# Nanobody substitutions against an anti-sigma factor antagonist

A lysine, long and positively charged, stands out among the largely nonpolar helical residues of this site on the target, an anti-sigma factor antagonist from Pseudomonadota.

Target sequence: MKLNHKDFNGARLVTVCEDRIDAVCAIQFKDEMRKLTDEGPNRVVLDMSQVQFLDSSGLGAVVAVLKAKKSEQSLELASLQPAVHKVFRLTRMDTVFSIHDDATAAIESVANAS

Starting nanobody: DVQLVESGGGLVQAGGSLRLSCAASGFSISTAFLYWGRQAPGKGREWVSFIFVPAPFSAYASSVKGRFTISRDNAKNTLYLQMNNLKPEDTALYYCAKVGIRTDEVTFSWGQGTQVTVSS

Folding the sequences together gives this model.
Amino acid sequence: MKLNHKDFNGARLVTVCEDRIDAVCAIQFKDEMRKLTDEGPNRVVLDMSQVQFLDSSGLGAVVAVLKAKKSEQSLELASLQPAVHKVFRLTRMDTVFSIHDDATAAIESVANAS
Amino acid sequence: DVQLVESGGGLVQAGGSLRLSCAASGFSISTAFLYWGRQAPGKGREWVSFIFVPAPFSAYASSVKGRFTISRDNAKNTLYLQMNNLKPEDTALYYCAKVGIRTDEVTFSWGQGTQVTVSS
């Protein structure tokens, strides 16, 4: 499981550099996300633009990261491909997460406010 | 095959309590995303509660929050919905579901349902 990150305007943009979050990588995803959220900005935006496939275990790993965050932190999702976004909508996980259409716009909107 | 069988419904007076059960077979609930929904007469299906067991994480519709509690017993492979302080508007056919995600598809495997009727 490969995750890249960069900090911008008080937020950490984490990019999933894999085409799937599934049972094979769910534990690694959760562990790597924990490391990336333990230090650094309180706002974390997860760019899922490369993710084409998400199974039940993958969804569970994303939810586990949300559950483990500190009370002052936020975890937001961005750039969900249509099929993946439909999973969140149909399962009502869209009521649990803040979901942005575009990761770059989400991060840049904060920059314009400075 | 995935099967879900609901039970525990019945007639109850307002303010009363019921515990619904959803017996699962064909899969282990210990790694599952599980759902309670309901359908009142003349209305569409609405979600009531879900539990994502691996995380564990649960959520509730605003109309039932504080009154309903979702839980499970992994040894019995059974999902529960404890319903307290029942109101006439809770009258509905209640059913559970397993949510499955594969490739580009989301599936709900619904049970047959159990009727809950709350009299004033």

All structures and binding changes here are computed, not measured in the lab. Numbering is sequential along each chain and follows no antibody scheme. Each mutant is made from the running best and compared with it, and substituted residues always belong to the binder.

## Phe52Gly + Arg102Lys + Val106Thr

In CDR2, Phe52 rests on target Leu59 and Gly60. In CDR3, Arg102 grazes target Phe53, and Val106 meets Val87, Leu90 and Thr91. As a result of these substitutions, predicted affinity decreases sharply. No reliable pose emerges; lost nonpolar packing is a plausible cause, though no substitution is isolated.

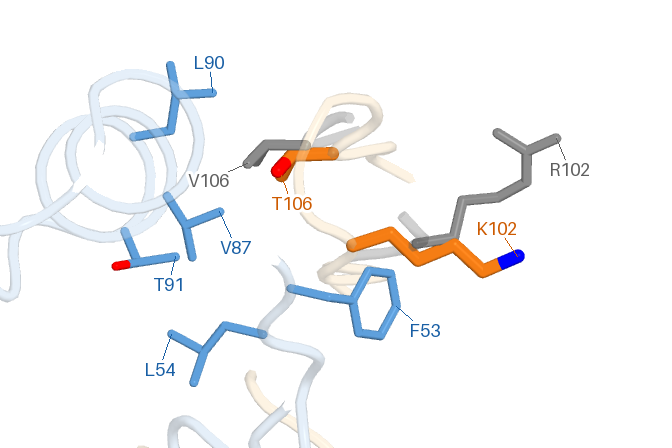
Val106Thr and Arg102Lys (old side chains gray, new orange) near target Phe53, Val87, Leu90 and Thr91 (blue). Each close-up shows one of several predicted models, with close polar atoms joined by dashes; the text goes by what most predictions agree on, which may be fewer bonds.

## Tyr35Ile + Val99Gly

Tyr35 in CDR1 lies against target Thr91, which Val99 in CDR3 only brushes. For this mutant, binding probably deteriorates. The binder cannot be placed confidently, perhaps because the smaller side chains leave Thr91 uncovered.

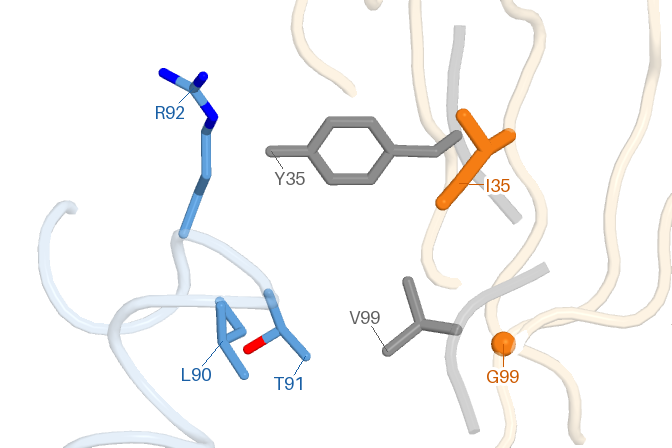
Tyr35Ile and Val99Gly near target Leu90, Thr91 and Arg92.

## Pro56Tyr

The backbone of Pro56 in CDR2 hydrogen-bonds to target Lys67. Swapping in tyrosine is expected to leave an equally good binder. The bond persists and the ring leans on Lys67, apparently to little benefit. Proline stays.

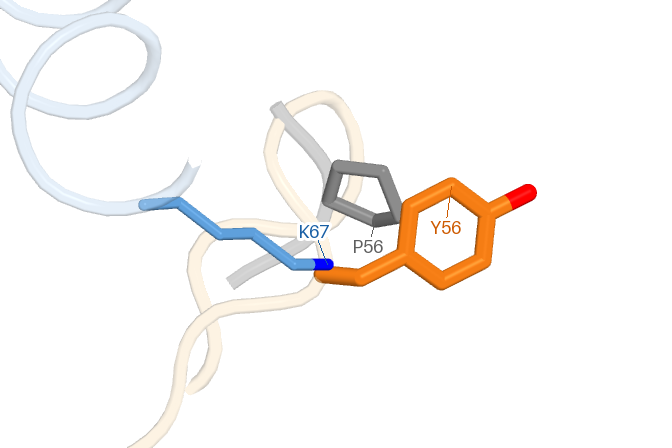
Pro56Tyr beside target Lys67.

## Pro56Asp

The same proline, bonded to target Lys67, now becomes aspartate. Put simply, the binder is predicted to stick far more tightly. Asp56 keeps the backbone bond and adds a salt bridge to Lys67, suggesting that complementary charge supplies what tyrosine cannot. Binder Ile101 also gains a backbone bond with target Ser56. This mutant becomes the running best.

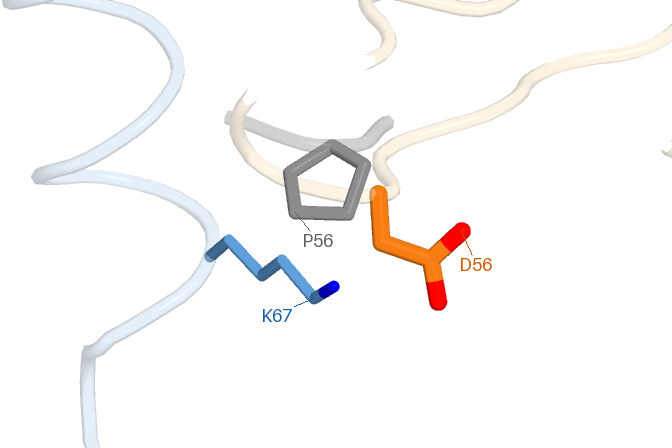
Pro56Asp beside target Lys67.

## Ile101Asn + Thr103Pro + Val106Leu

In CDR3, Ile101 touches target Asp55, Ser56, Leu59 and Thr91, Thr103 bonds to the Leu54 backbone, and Val106 meets Val87 and Leu90. The mutant is predicted to bind far worse. Its pose is uncertain. Proline cannot donate a backbone hydrogen bond and asparagine sacrifices nonpolar surface, so either may contribute, as may leucine's bulk.

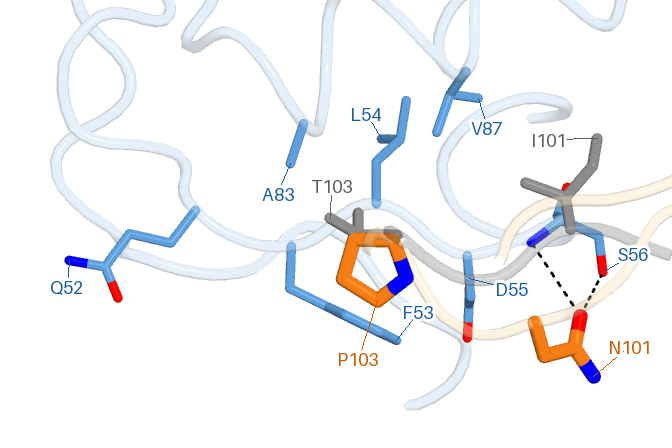
Ile101Asn and Thr103Pro near target Phe53, Leu54, Asp55 and Ser56.

## Phe33Val + Phe57Ile + Arg102Tyr

Phe33 in CDR1 contacts target Leu59 and Met93, Phe57 in CDR2 spans Val63, Leu66, Lys67 and Val96, and Arg102 meets Phe53. With these substitutions, computed affinity falls steeply. No dependable pose remains, possibly because removing two rings underfills the nonpolar interface.

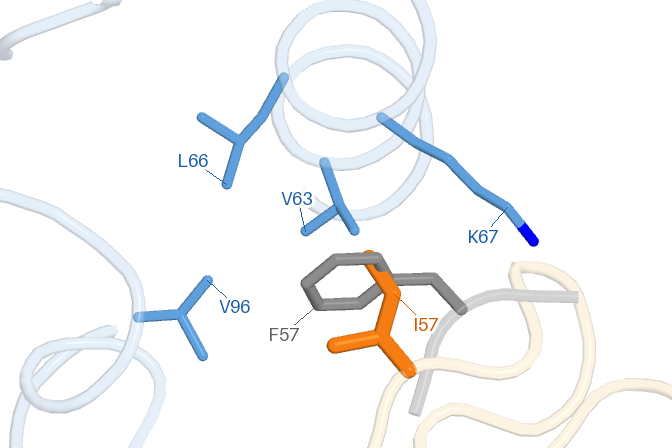
Phe57Ile among target Val63, Leu66, Lys67 and Val96.

## Ala55Val

Ala55 in CDR2 touches target Ala64 and bonds through its backbone to Lys67. For the Ala55Val mutant, binding probably improves. Valine also reaches target Gly60 and Val63. Fuller coverage of the helix seems to outweigh the loss of binder Asp56's salt bridge and Ile101's bonds to target Ser56. Val55 is carried forward.

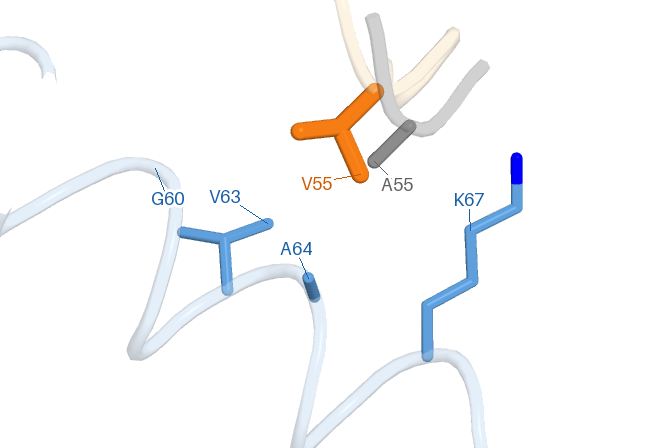
Ala55Val against target Gly60, Val63, Ala64 and Lys67.

## Thr103Glu + Asp104Thr

Thr103 touches target Phe53 and pairs with the Leu54 backbone, while its CDR3 neighbour Asp104 has no stable contact. Swapping in this pair is predicted to give a stronger binder. Glu103 forms a salt bridge with target Arg20. Thr104 bonds to the backbone of target Gln52 and Leu54 and nestles against Ala83, Val84 and Val87. Either could explain the gain, and both are kept.

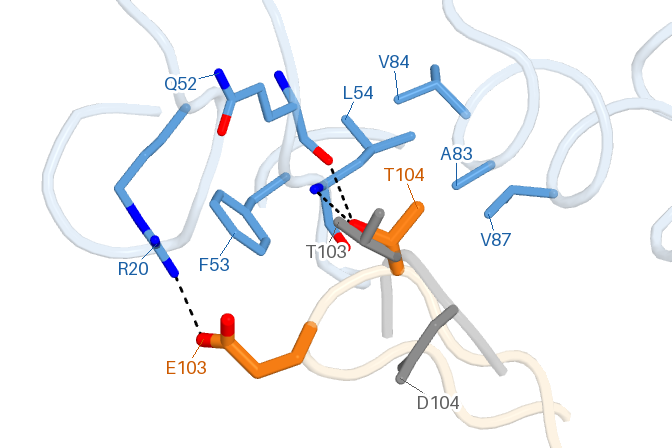
Thr103Glu and Asp104Thr near target Arg20, Gln52 and Leu54, with the old binder laid onto the new pose.

## Pro54Ser + Gly100Thr + Thr104Ser

Pro54 in CDR2 makes no lasting contact, Gly100 in CDR3 skims target Ser56, and Thr104 holds the Gln52 and Leu54 backbone. The mutant is predicted to bind about as well. Ser104 loses target Val84 and Val87 but retains the hydrogen bonds, which may matter more. The running best is unchanged.

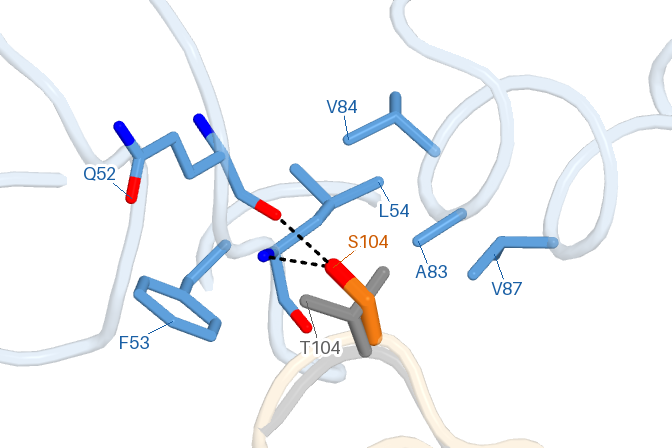
Thr104Ser near target Gln52, Leu54 and Ala83.

## Asp56Phe

In the running best, Asp56 makes a backbone bond to target Lys67. Put simply, phenylalanine makes the modelled binder stick less tightly. That bond survives, but nearby packing shifts, and binder Val55 loses target Gly60. Removing the negative charge near Lys67 may be responsible, although no salt bridge is modelled just before this substitution.

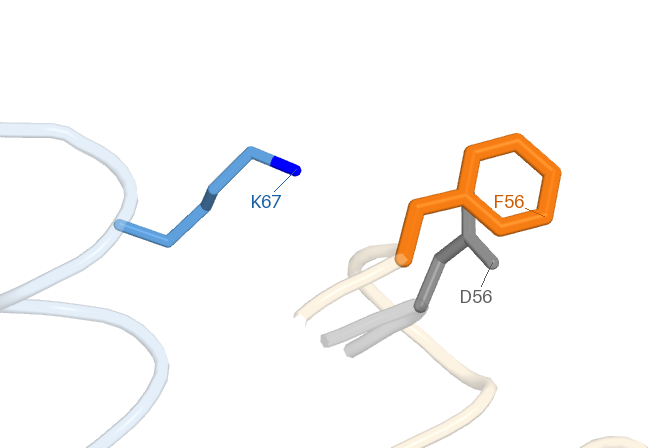
Asp56Phe beside target Lys67.

## Thr104Asn

Thr104 bonds to target Gln52 and Leu54 and touches Ala83, Val84 and Val87. After Thr104Asn, predicted affinity holds. Asparagine trades target Val84 for Phe53 and preserves the hydrogen bonds, which probably explains the tie. Threonine remains in the running best.

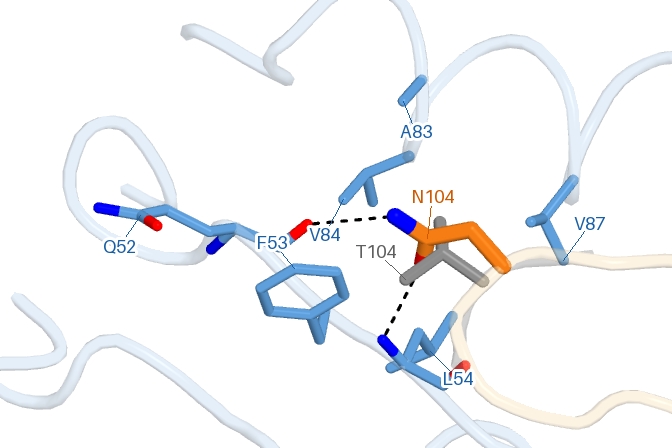
Thr104Asn near target Gln52, Phe53 and Leu54.

## Thr104Asn + Phe108Glu

Thr104 holds the same target loop, while Phe108 in CDR3 lightly touches target Leu90. For this mutant, binding probably deteriorates greatly. Glu108 gains a salt bridge with target Arg92, but binder Tyr35 loses its packing against Thr91. Since Thr104Asn alone is neutral, Phe108Glu is the likely cause; the ring may support the binder's own structure.

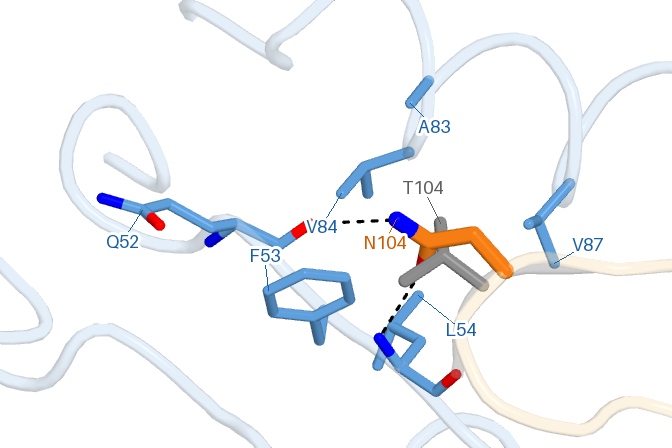
Thr104Asn near target Gln52, Leu54 and Val87.

## Phe50Tyr + Phe57Trp + Ile101Met

Phe50 in CDR2 meets target Arg92 and Met93, Phe57 covers the patch around Val63, and Ile101 contacts Asp55, Ser56, Leu59 and Val87. Swapping in all three is expected to leave a much weaker binder. Both new rings keep the old partners, but Met101 loses target Asp55, Val87 and the Ser56 bonds, and binder Thr104 loses its side-chain bonds. A disturbed CDR3 is plausible, though the larger rings may share responsibility.

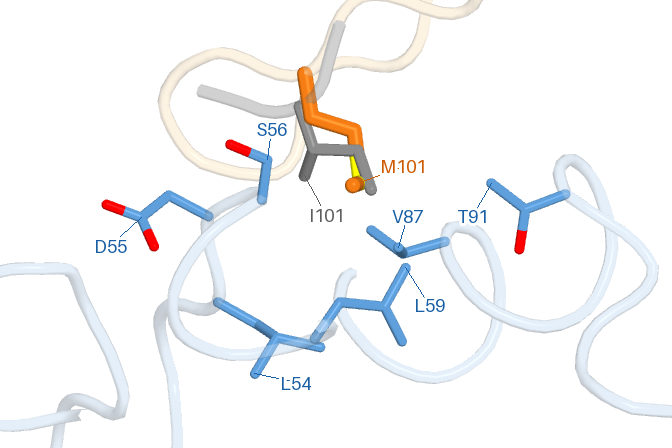
Ile101Met near target Asp55, Ser56, Leu59 and Val87.

## Val55Phe + Thr104Leu

Val55 lies against target Gly60, Val63, Ala64 and Lys67, and Thr104 bonds to Gln52 and Leu54. In short, this binder is predicted to stick far less tightly. Phe55 stops packing against target Val63 and Lys67, while Leu104 packs broadly but cannot make side-chain hydrogen bonds. Excess bulk and lost polarity may both count.

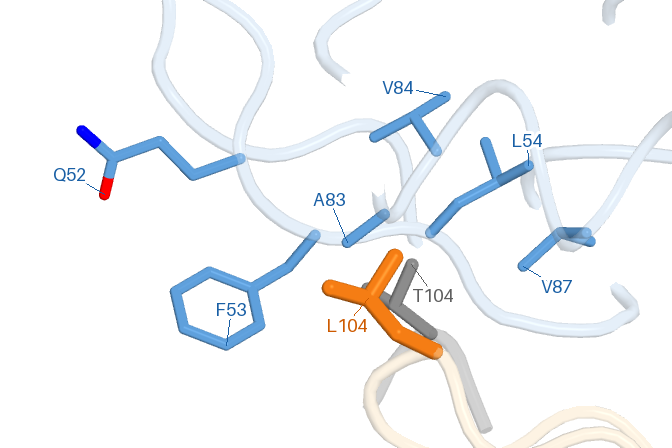
Thr104Leu near target Gln52, Phe53 and Leu54.

## Thr104Ser

Thr104, which bridges the target's Leu54 loop and Val87 helix, now changes alone to serine. The mutant is predicted to bind about as well. Serine keeps the hydrogen bonds while packing only against target Ala83, so threonine's methyl group appears dispensable. The substitution is not retained.

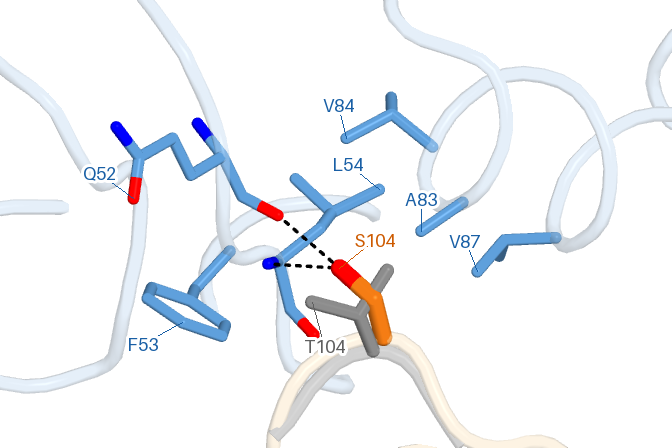
Thr104Ser near target Leu54, Ala83, Val84 and Val87.

## Phe50Val

Phe50 rests against target Arg92 and Met93. As a result of Phe50Val, computed affinity decreases. Valine touches only Met93, apparently being too short to span both residues.

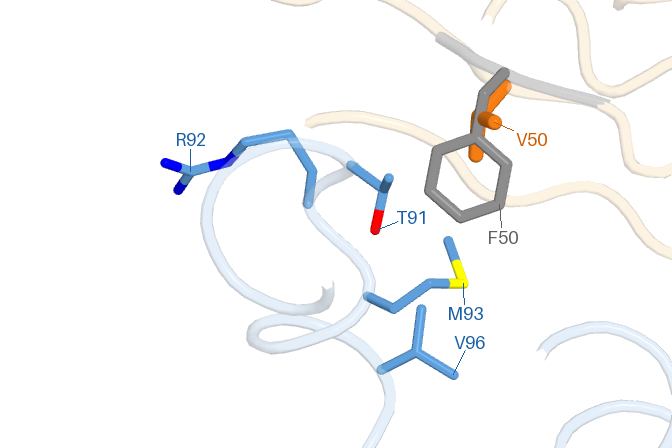
Phe50Val near target Arg92 and Met93.

## Phe33Tyr + Phe52Ile + Thr104Asn

Phe33 contacts target Leu59, Thr91 and Met93, Phe52 meets Leu59 and Gly60, and Thr104 bonds to Gln52 and Leu54. For this mutant, binding probably improves. Tyr33 hydrogen-bonds to the backbone of target Ser56 and Gly60, Ile52 settles against Val63 and Met93, and Asn104 preserves the loop bonds. Thr104Asn alone is neutral, so the gain likely comes from one or both of the others. All three are carried forward.

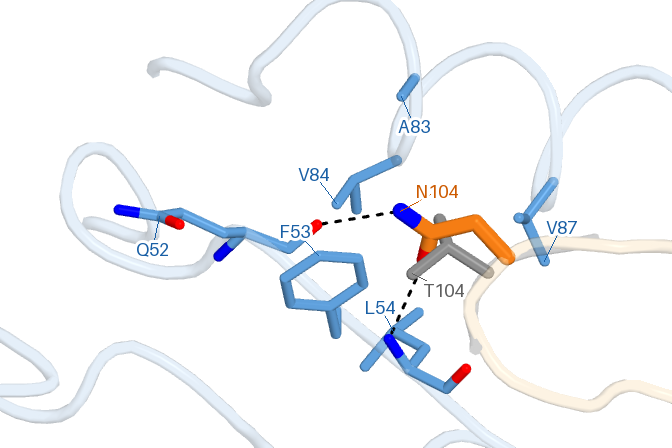
Thr104Asn near target Gln52, Phe53, Leu54 and Ala83.

## Tyr33Val

Tyr33 bonds to target Ser56 and Gly60 and lies against Leu59 and Met93. Swapping in valine is predicted to leave a weaker binder. Val33 makes no persistent contact, presumably because it lacks both the ring's reach and the hydroxyl.

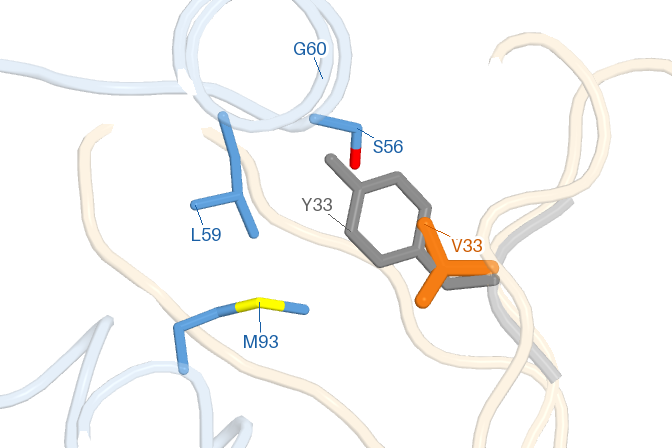
Tyr33Val near target Ser56, Leu59, Gly60 and Met93.

## What the target wants from a binder

The best design overall carries Phe33Tyr + Phe52Ile + Ala55Val + Pro56Asp + Thr103Glu + Asp104Asn. It has a confidently modelled interface and is predicted to bind far better than the start.

Final sequence: DVQLVESGGGLVQAGGSLRLSCAASGFSISTAYLYWGRQAPGKGREWVSFIIVPVDFSAYASSVKGRFTISRDNAKNTLYLQMNNLKPEDTALYYCAKVGIRENEVTFSWGQGTQVTVSS

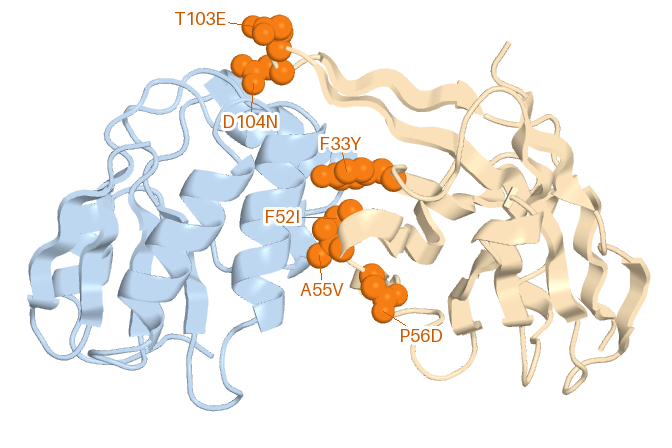
The final complex, with the target pale blue, the binder pale orange and side chains that differ from the start as orange spheres.

The predictions favor nonpolar coverage of the target's helices by binder Phe50, Ile52, Val55, Phe57, Ile101 and Val106, supported by Tyr35 and framework Trp47. A ring is preferred to valine at positions 33 and 50, and valine to alanine at 55. Evidence for the other substituted positions in this group comes from combined changes.

They also favor matched polar groups: binder Asp56 facing target Lys67, Glu103 facing Arg20, and Tyr33 reaching the helix backbone. Position 104 accepts threonine, serine or asparagine, each able to hydrogen-bond to the target's loop backbone.

The predictions disfavor shrinking several interface side chains together, disrupting CDR3's backbone pairing, and combining bulky nonpolar residues at 55 and 104. They also disfavor glutamate in place of Phe108, despite its new salt bridge.